# Fitting a nanobody to a RelE/ParE family toxin

How can one binder satisfy exposed strand backbone, hydrophobic side chains and a scatter of charges at once? That is the problem posed by this site on a type II toxin-antitoxin system RelE/ParE family toxin from Euryarchaeota. All structures and binding effects described here come from computer prediction, not from laboratory measurement.

Target sequence: MSYRVKVHRRVEKFLKTIPKKEKERIKVLILSLENPYEVPHVRVKGEKGVYRARVGKYRILYSVFEEEGLVLVLKVDKRERVYG

Starting nanobody: QVQLVESGGGSVQPGGSLRLSCVVSGYNVSDASNGWFRQVPGKGLEWVSGIDTGGSSTYYADSVKGRFTISQDNAKNTVYLQMNSLKPEDTAMYYCAALYFSTDDEWITVYWGKGTQVTVSS

Predicted starting complex, target first:
């Protein structure tokens, strides 16, 4: 079953700030969210229908609306590193 | 009504060339970030090439750099992929895709076509 995918404008703005190769890898994941449960992911604790996927050091946050057949890509950010 | 229609696929021998076309209706290609992606059955989707909004900058995956050229013709509302020096590993279903950027919308819409098959074999 194919989902419609929409991307929040802040994601586009964030993608403009990162290296081209990583931006394009994230775009591959976004297109793959047409089949959201086939993408490796974890559920966000306490947030029904909200998921997180990883592309390298970046995390992609998205919501799946099953009744509407819709995926909303909400945010991309960079994983914070722990001092060690 | 948005449509992206790919064409130009087919069978070719190694070393051959094909030109893929993606004819767009429903928005201007100049208002989108356009790209080509490919998929081998049973494998993940792979990015091939992209062109930034407005058509000024082009990008390529390392595996196709120097062999493939993305371009667009804004008057014909068409995105192209010229593929030269084709190899068996280029065999895949090729998809045109876009991130469409409306100035009046908080959400960017993702569009893509049904694909066109490219087969490179002896």
């Amino acid at each position: 079953m194919s989902y419609r995918v929409k991307v929040h404008r802040r994601v586009e703005k964030f993608l403009k700030t990162i290296p081209k190769k990583e931006k394009e890898r994230i775009k591959v994941l976004i297109l793959s969210l047409e089949n959201p449960y086939e993408v490796p992911h974890v559920r966000v604790k306490g947030e029904k229908g909200v998921y997180r996927a990883r592309v390298g050091k970046y995390r992609i946050l998205y919501s799946v609306f099953e009744e509407e057949g819709l995926v909303l890509v909400l945010k991309v950010d960079k994983r914070e590193r722990v001092y060690g | 009504q948005v449509q992206l229609v790919e064409s130009g696929g087919g069978s070719v021998q190694p070393g051959g060339s094909l030109r893929l076309s993606c004819v767009v209706s429903g928005y201007n290609v100049s208002d989108a970030s356009n790209g080509w992606f490919r998929q081998v059955p049973g494998k993940g989707l792979e990015w091939v090439s992209g062109i930034d909004t407005g058509g000024s900058s082009t990008y390529y995956a390392d595996s196709v750099k120097g062999r493939f050229t993305i371009s667009q013709d804004n008057a014909k509302n068409t995105v192209y992929l010229q593929m030269n020096s084709l190899k068996p590993e280029d065999t895949a279903m090729y998809y045109c895709a876009a991130l469409y950027f409306s100035t009046d919308d908080e959400w960017i819409t993702v569009y893509w076509g049904k694909g066109t098959q490219v087969t490179v074999s002896s």

Numbering is sequential along each chain rather than by an antibody scheme. Every mutation is in the binder, and each variant is made from and compared with the incumbent, the best design so far.

## W107R

Trp107, in the binder's CDR3 loop, packs against target Lys6, Val7, His8, Leu72 and Leu74. Can arginine take its place?

Result: A predicted loss, with no reliable pose. A positive charge probably suits this leucine-lined patch beside a lysine less well than an aromatic ring.

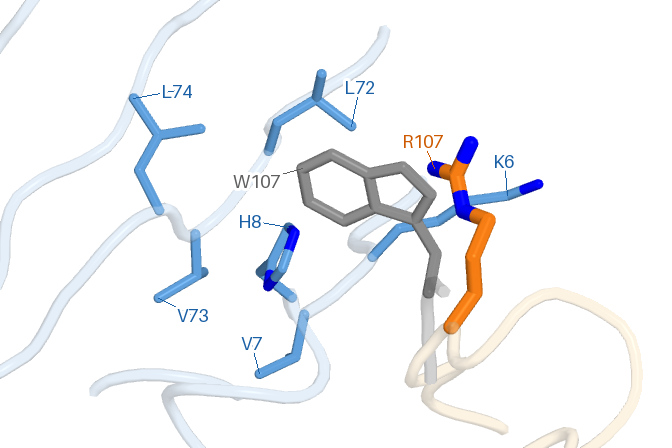
W107R, overlaid on the earlier pose, near target Lys6, His8, Leu72 and Leu74, with the old side chain gray, the new orange and the target blue. Only one of the repeated predictions is pictured each time, with dashes for its possible hydrogen bonds; a bond that most other predictions lack is treated as absent in the text.

## V110M

CDR3 Val110 pairs its backbone with target Val5 and touches Val5 and Leu31. What does methionine do here?

Result: The variant shows a predicted loss, and its placement is uncertain. The longer, flexible side chain may fit this strand position poorly.

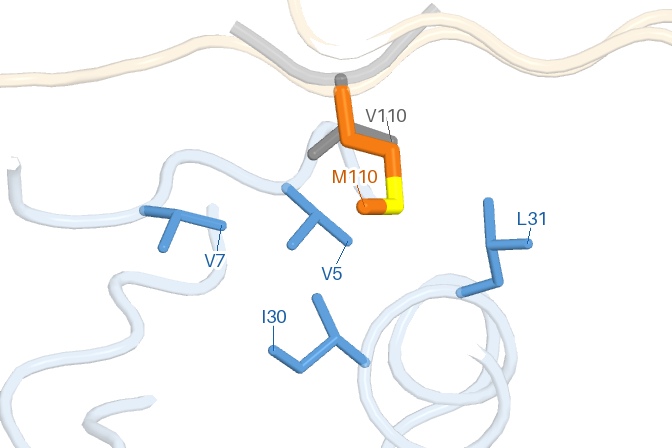
V110M with target Val5, Val7, Ile30 and Leu31.

## A97V

Ala97, at the base of CDR3, rests on target Leu31. How does the larger valine fare?

Result: It brings a predicted loss. Crowding against Leu31 is plausible, though no dependable pose confirms it.

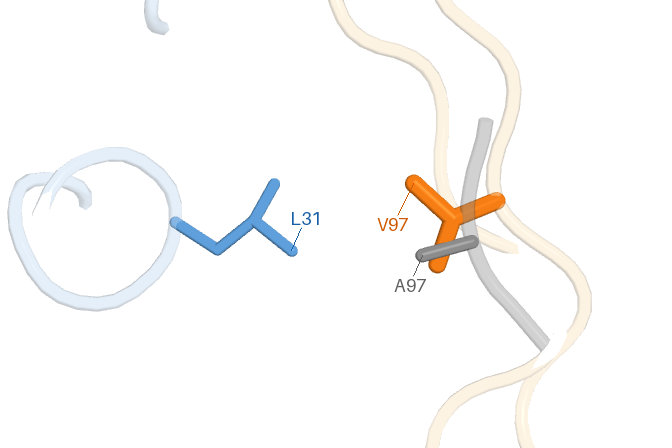
A97V beside target Leu31.

## E106K

CDR3 Glu106 hydrogen-bonds to target His8 and pairs its backbone with Arg9. What follows from reversing its charge?

Result: A predicted loss follows, with the pose unresolved. Lysine may be repelled by the target's Arg9.

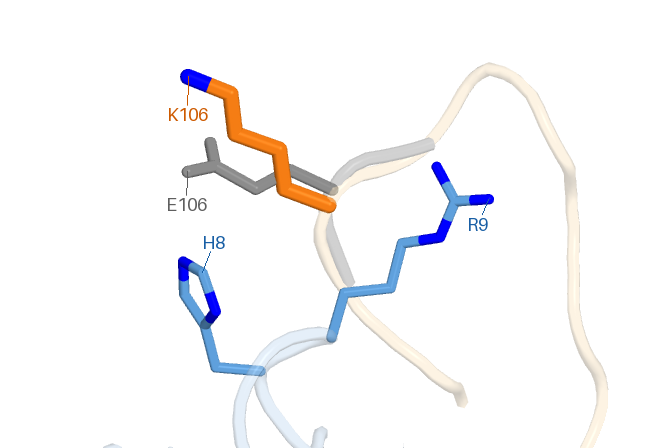
E106K near target His8 and Arg9.

## T103D and I108P

In CDR3, Thr103 grazes target Arg9, while Ile108 pairs its backbone with Val7 and packs on Val7, Arg9 and Glu12. How do aspartate and proline compare?

Result: The pair gives a predicted loss and no trustworthy pose. Proline lacks an amide hydrogen for strand pairing, but its effect cannot be separated from the aspartate's.

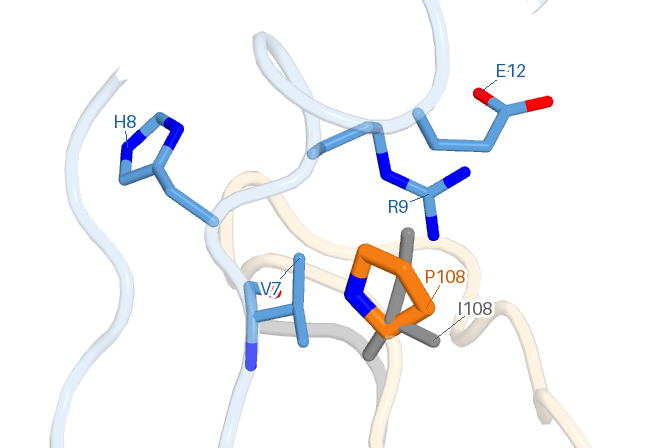
I108P, overlaid on the earlier pose, near target Val7, Arg9 and Glu12.

## T109W

CDR3 Thr109 only brushes target Val5 and Lys6. What does tryptophan make of this position?

Result: A predicted loss, with uncertain geometry. The large ring may find no pocket beside the charged Lys6.

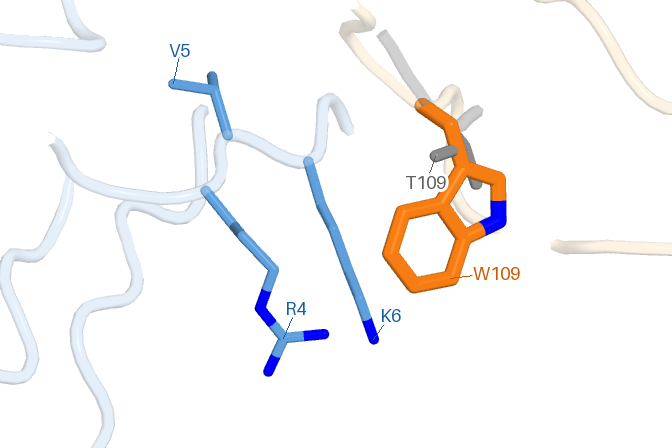
T109W near target Arg4, Val5 and Lys6.

## D105Y, E106T and V110I

In CDR3, Asp105 makes a backbone hydrogen bond to target Arg9, Glu106 bonds to His8 and Arg9, and Val110 engages Val5 and Leu31. What if all three change?

Result: The outcome is a predicted loss, without a reliable pose. Removing two acids near Arg9 may contribute, though no mutation is isolated.

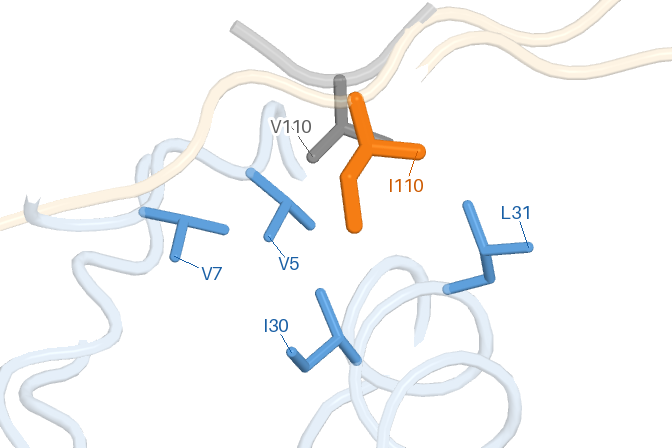
V110I, overlaid on the earlier pose, with target Val5, Ile30 and Leu31.

## S33D

Ser33 in CDR1 hydrogen-bonds to target Lys27. How does aspartate compare?

Result: Predicted binding is essentially unchanged, and the incumbent stays. A salt bridge is conceivable, but the pose is too uncertain to show one.

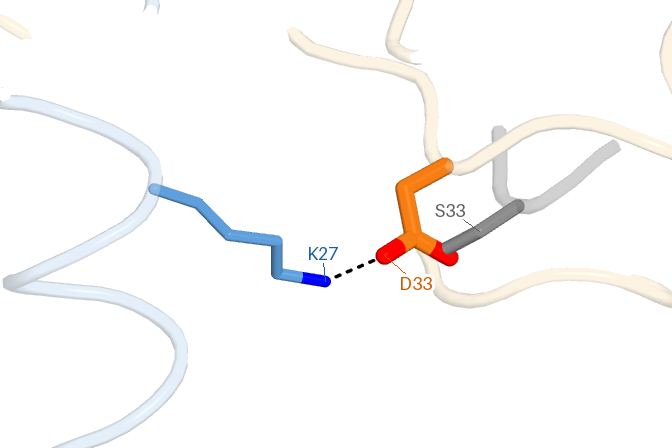
S33D beside target Lys27.

## S102I, E106D and T109A

In CDR3, Ser102 makes a backbone hydrogen bond to target Arg9, Glu106 bonds to His8 and Arg9, and Thr109 skims Val5 and Lys6. How does this combination fare?

Result: It registers a predicted loss. With no settled pose, the contacts cannot say why.

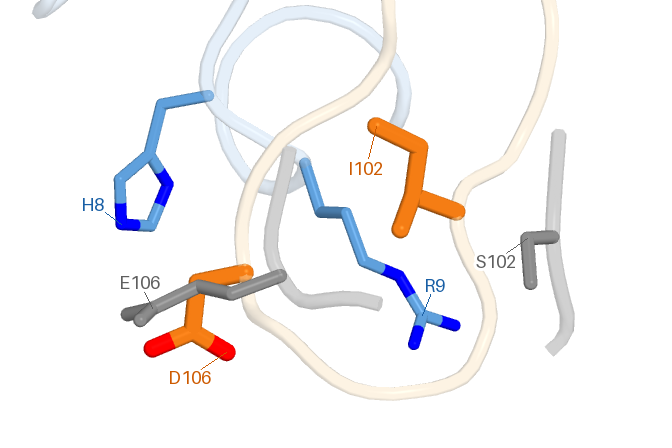
S102I and E106D near target His8 and Arg9.

## D105Q, W107Y and I108F

CDR3 Asp105 bonds to target Arg9, Trp107 covers the patch around Leu72 and Leu74, and Ile108 lies along Val7. What happens with an amide and two new rings?

Result: A predicted loss, with doubtful placement. The missing charge, the tyrosine hydroxyl or bulk at 108 could each be responsible.

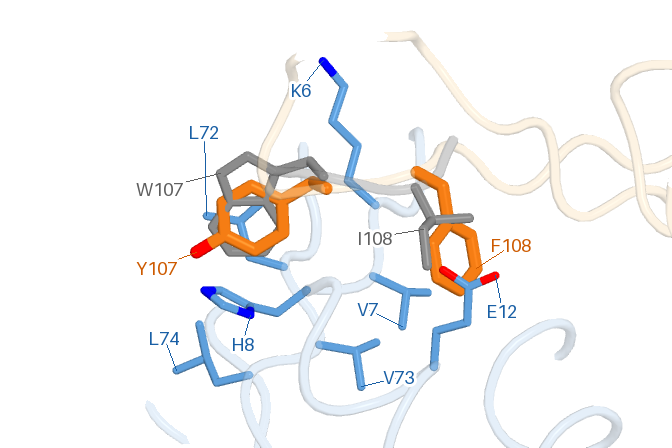
W107Y and I108F near target Val7, Glu12, Leu72 and Leu74.

## T109D

The binder's Thr109 has only glancing contact with target Val5 and Lys6. What does an acid do here?

Result: A predicted gain makes this variant the incumbent. Asp109 forms a salt bridge with Lys6, a charge pairing that tryptophan and alanine cannot offer and the likely source of the improvement.

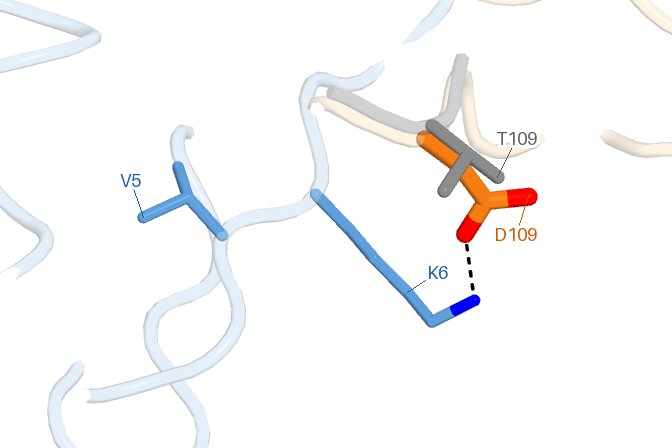
T109D beside target Val5 and Lys6.

## W107S and I108E

CDR3 Trp107 spans the target's Lys6 to His8 and the leucine pair, and Ile108 touches Val7, Arg9 and Glu12. Can polar residues serve instead?

Result: The predicted loss is large, and no reliable pose emerges. Serine probably leaves the leucines uncovered, while glutamate may be repelled by target Glu12.

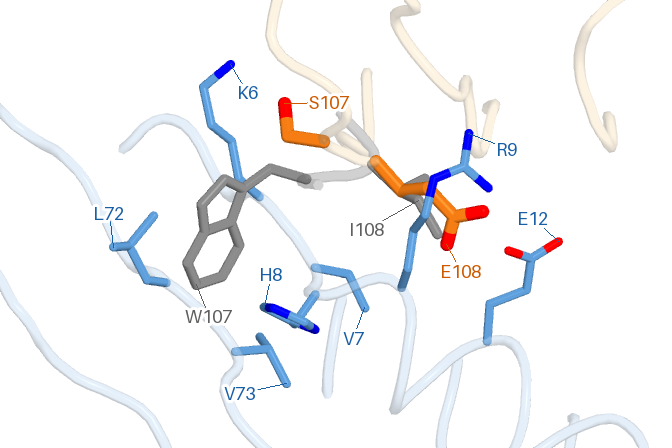
W107S and I108E, overlaid on the earlier pose, near target Val7, Glu12 and Leu72.

## I108G

The binder's Ile108 meets target Val7 through both backbone and side chain, and also touches Arg9 and Glu12. What if the side chain goes?

Result: The variant takes over as incumbent with a predicted gain. Gly108 keeps the backbone bond, binder Leu99 shifts from target Lys27 to Val7, and binder Phe101 reaches Val7 and His8. The binder's Asp62 loses its bridge to Lys21, and Glu106 its hydrogen bond to His8. Glycine seemingly makes room for its neighbors to pack.

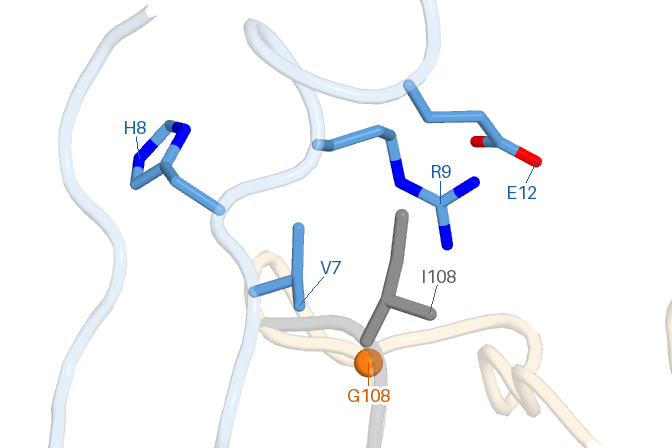
I108G with target Val7, His8, Arg9 and Glu12.

## D104G and E106D

CDR3 Asp104 has no lasting target contact, and Glu106 now holds only its backbone pairing with target Arg9. How do glycine and a shorter acid fare?

Result: Together they yield a predicted gain and are carried forward. Asp106 keeps the pairing and packs on His8, while Gly104 stays clear of the target. The binder's Tyr60 gains a backbone bond to Lys20, though Ser102 lets go of Arg9 and Val110 of Leu31. The loop may settle differently, but neither mutation can claim the credit alone.

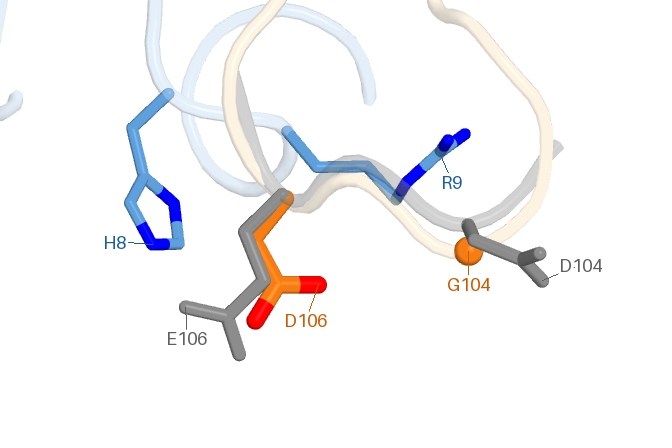
D104G and E106D with target His8 and Arg9.

## F101R and D106E

CDR3 Phe101 packs on target His8, Arg9 and Glu12, and Asp106 engages His8 and Arg9. What do arginine and a restored glutamate bring?

Result: No appreciable predicted change, so the incumbent remains. Arg101 forms a salt bridge with Glu12 but sits near the like charge of Arg9. Glu106 hydrogen-bonds to His8, while the backbone bonds from binder Tyr60 and Asp105 disappear. These effects may cancel.

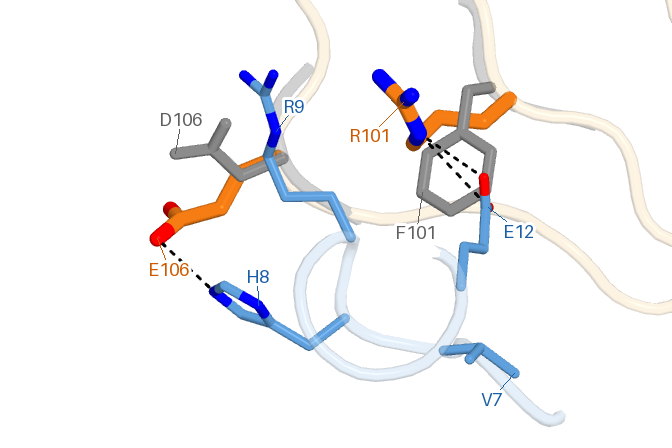
F101R and D106E near target His8, Arg9 and Glu12.

## L99P

CDR3 Leu99 lies against target Val7. How does proline behave there?

Result: It causes a large predicted loss. Pro99 leaves Val7 and merely grazes Lys27, and binder Phe101 shifts from His8 to Val7. Lost hydrophobic reach and a constrained loop backbone are both likely costs.

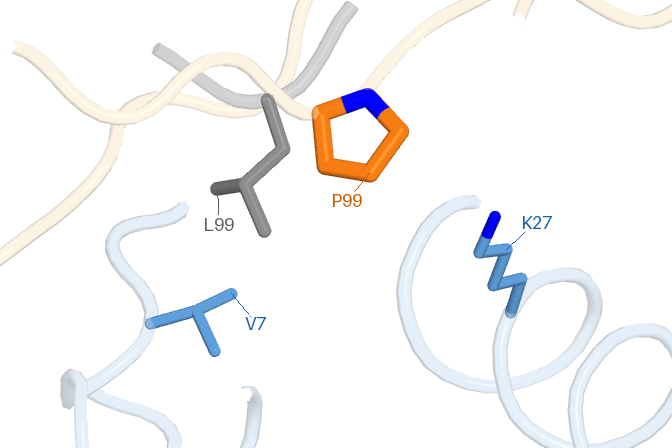
L99P with target Val7 and Lys27.

## Y59L, L99P and W107Y

Tyr59 in CDR2 packs on target Lys20, while CDR3 Leu99 touches Val7 and Trp107 covers the leucine patch. What comes of changing them together?

Result: A large predicted loss, with no dependable pose. L99P does comparable harm alone, so little can be inferred about the other mutations.

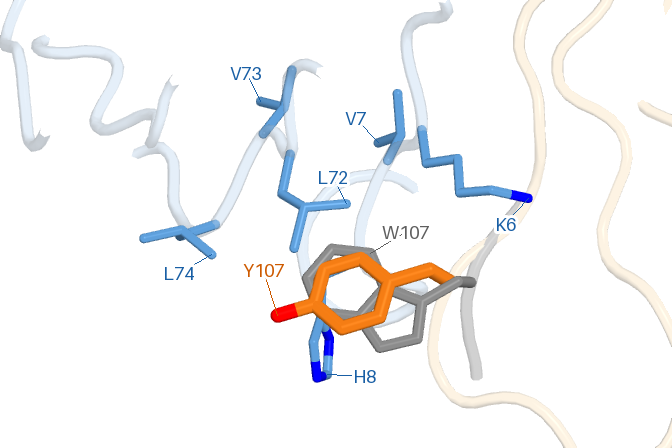
W107Y near target Lys6, His8, Leu72 and Leu74.

## D106L

The binder's Asp106 packs on target His8 and pairs its backbone with Arg9. Can leucine do the same job?

Result: The swap is a predicted loss. Leu106 retains both contacts, but binder Leu45 leaves target Val28 and Leu31, and Tyr60 releases Lys20. New contacts, including binder Asp52 with Lys23, apparently do not compensate. An acid may simply suit the surroundings of Arg9 better.

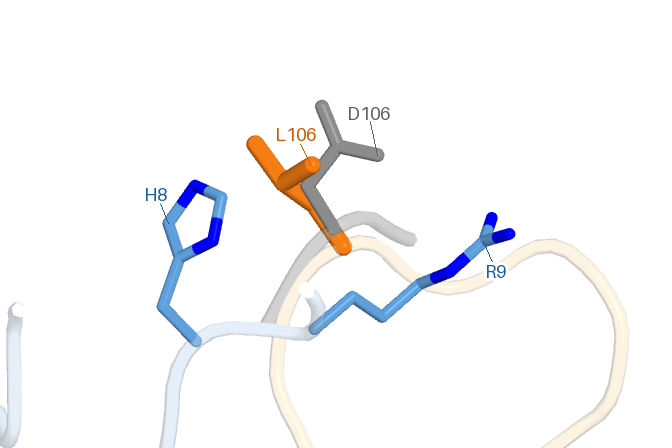
D106L beside target His8 and Arg9.

## Y59M, T103P and W107F

CDR2 Tyr59 rests on target Lys20, CDR3 Thr103 now has no steady contact, and Trp107 covers the leucine patch. How do methionine, proline and phenylalanine compare?

Result: A predicted gain installs this variant as the incumbent. Phe107 touches the same target residues as tryptophan, Met59 only brushes Lys23, and Pro103 makes no lasting contact. Binder Asp62 gains a salt bridge with Lys20. That bridge or a stiffer loop may help, but the contributions are not separated.

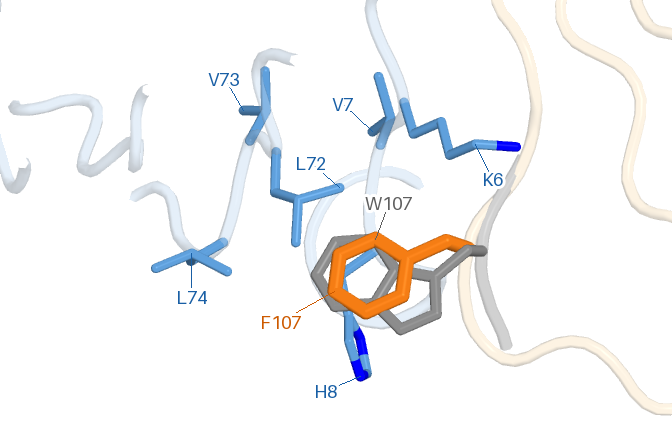
W107F with target Lys6, His8, Leu72 and Leu74.

## The resulting design

This last incumbent is the best overall, with a large predicted gain over the start and a confidently modelled interface. It carries Y59M, T103P, D104G, E106D, W107F, I108G and T109D.

Final nanobody: QVQLVESGGGSVQPGGSLRLSCVVSGYNVSDASNGWFRQVPGKGLEWVSGIDTGGSSTMYADSVKGRFTISQDNAKNTVYLQMNSLKPEDTAMYYCAALYFSPGDDFGDVYWGKGTQVTVSS

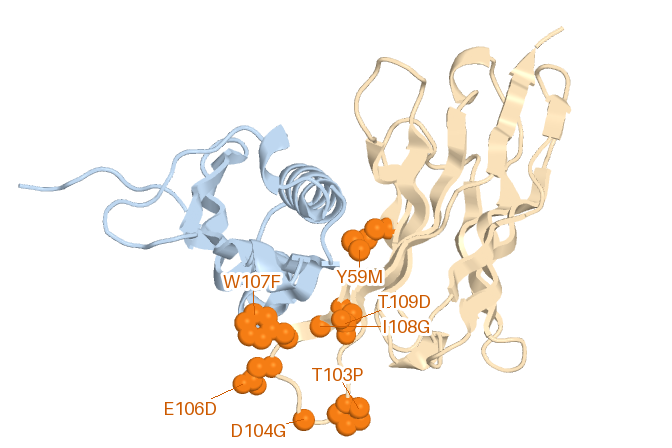
The final complex, with the target pale blue, the binder pale orange and the mutated side chains as orange spheres.

## What this target wants

The predictions favor a CDR3 that pairs with the target's backbone, binding Arg9, Val7 and Val5 through binder positions 106, 108 and 110. Along that stretch they favor an acid at 106, a hydrophobic aromatic ring at 107 over target Leu72 and Leu74, glycine at 108, aspartate at 109 facing Lys6, and valine at 110. Binder Leu99 covers Val7, and Ala97 stays small against Leu31.

In the model, the binder's framework supplies the rest. Phe37, Leu45, Trp47 and Trp112 cover the target's helical surface from Glu24 to Glu34, while Asp62 meets Lys20 and Lys21.

The predictions disfavor proline at 99, lysine or leucine at 106, arginine at 107, and extra bulk at 97, 109 or 110. Added charge looks most promising when it faces an opposite charge without crowding a like one.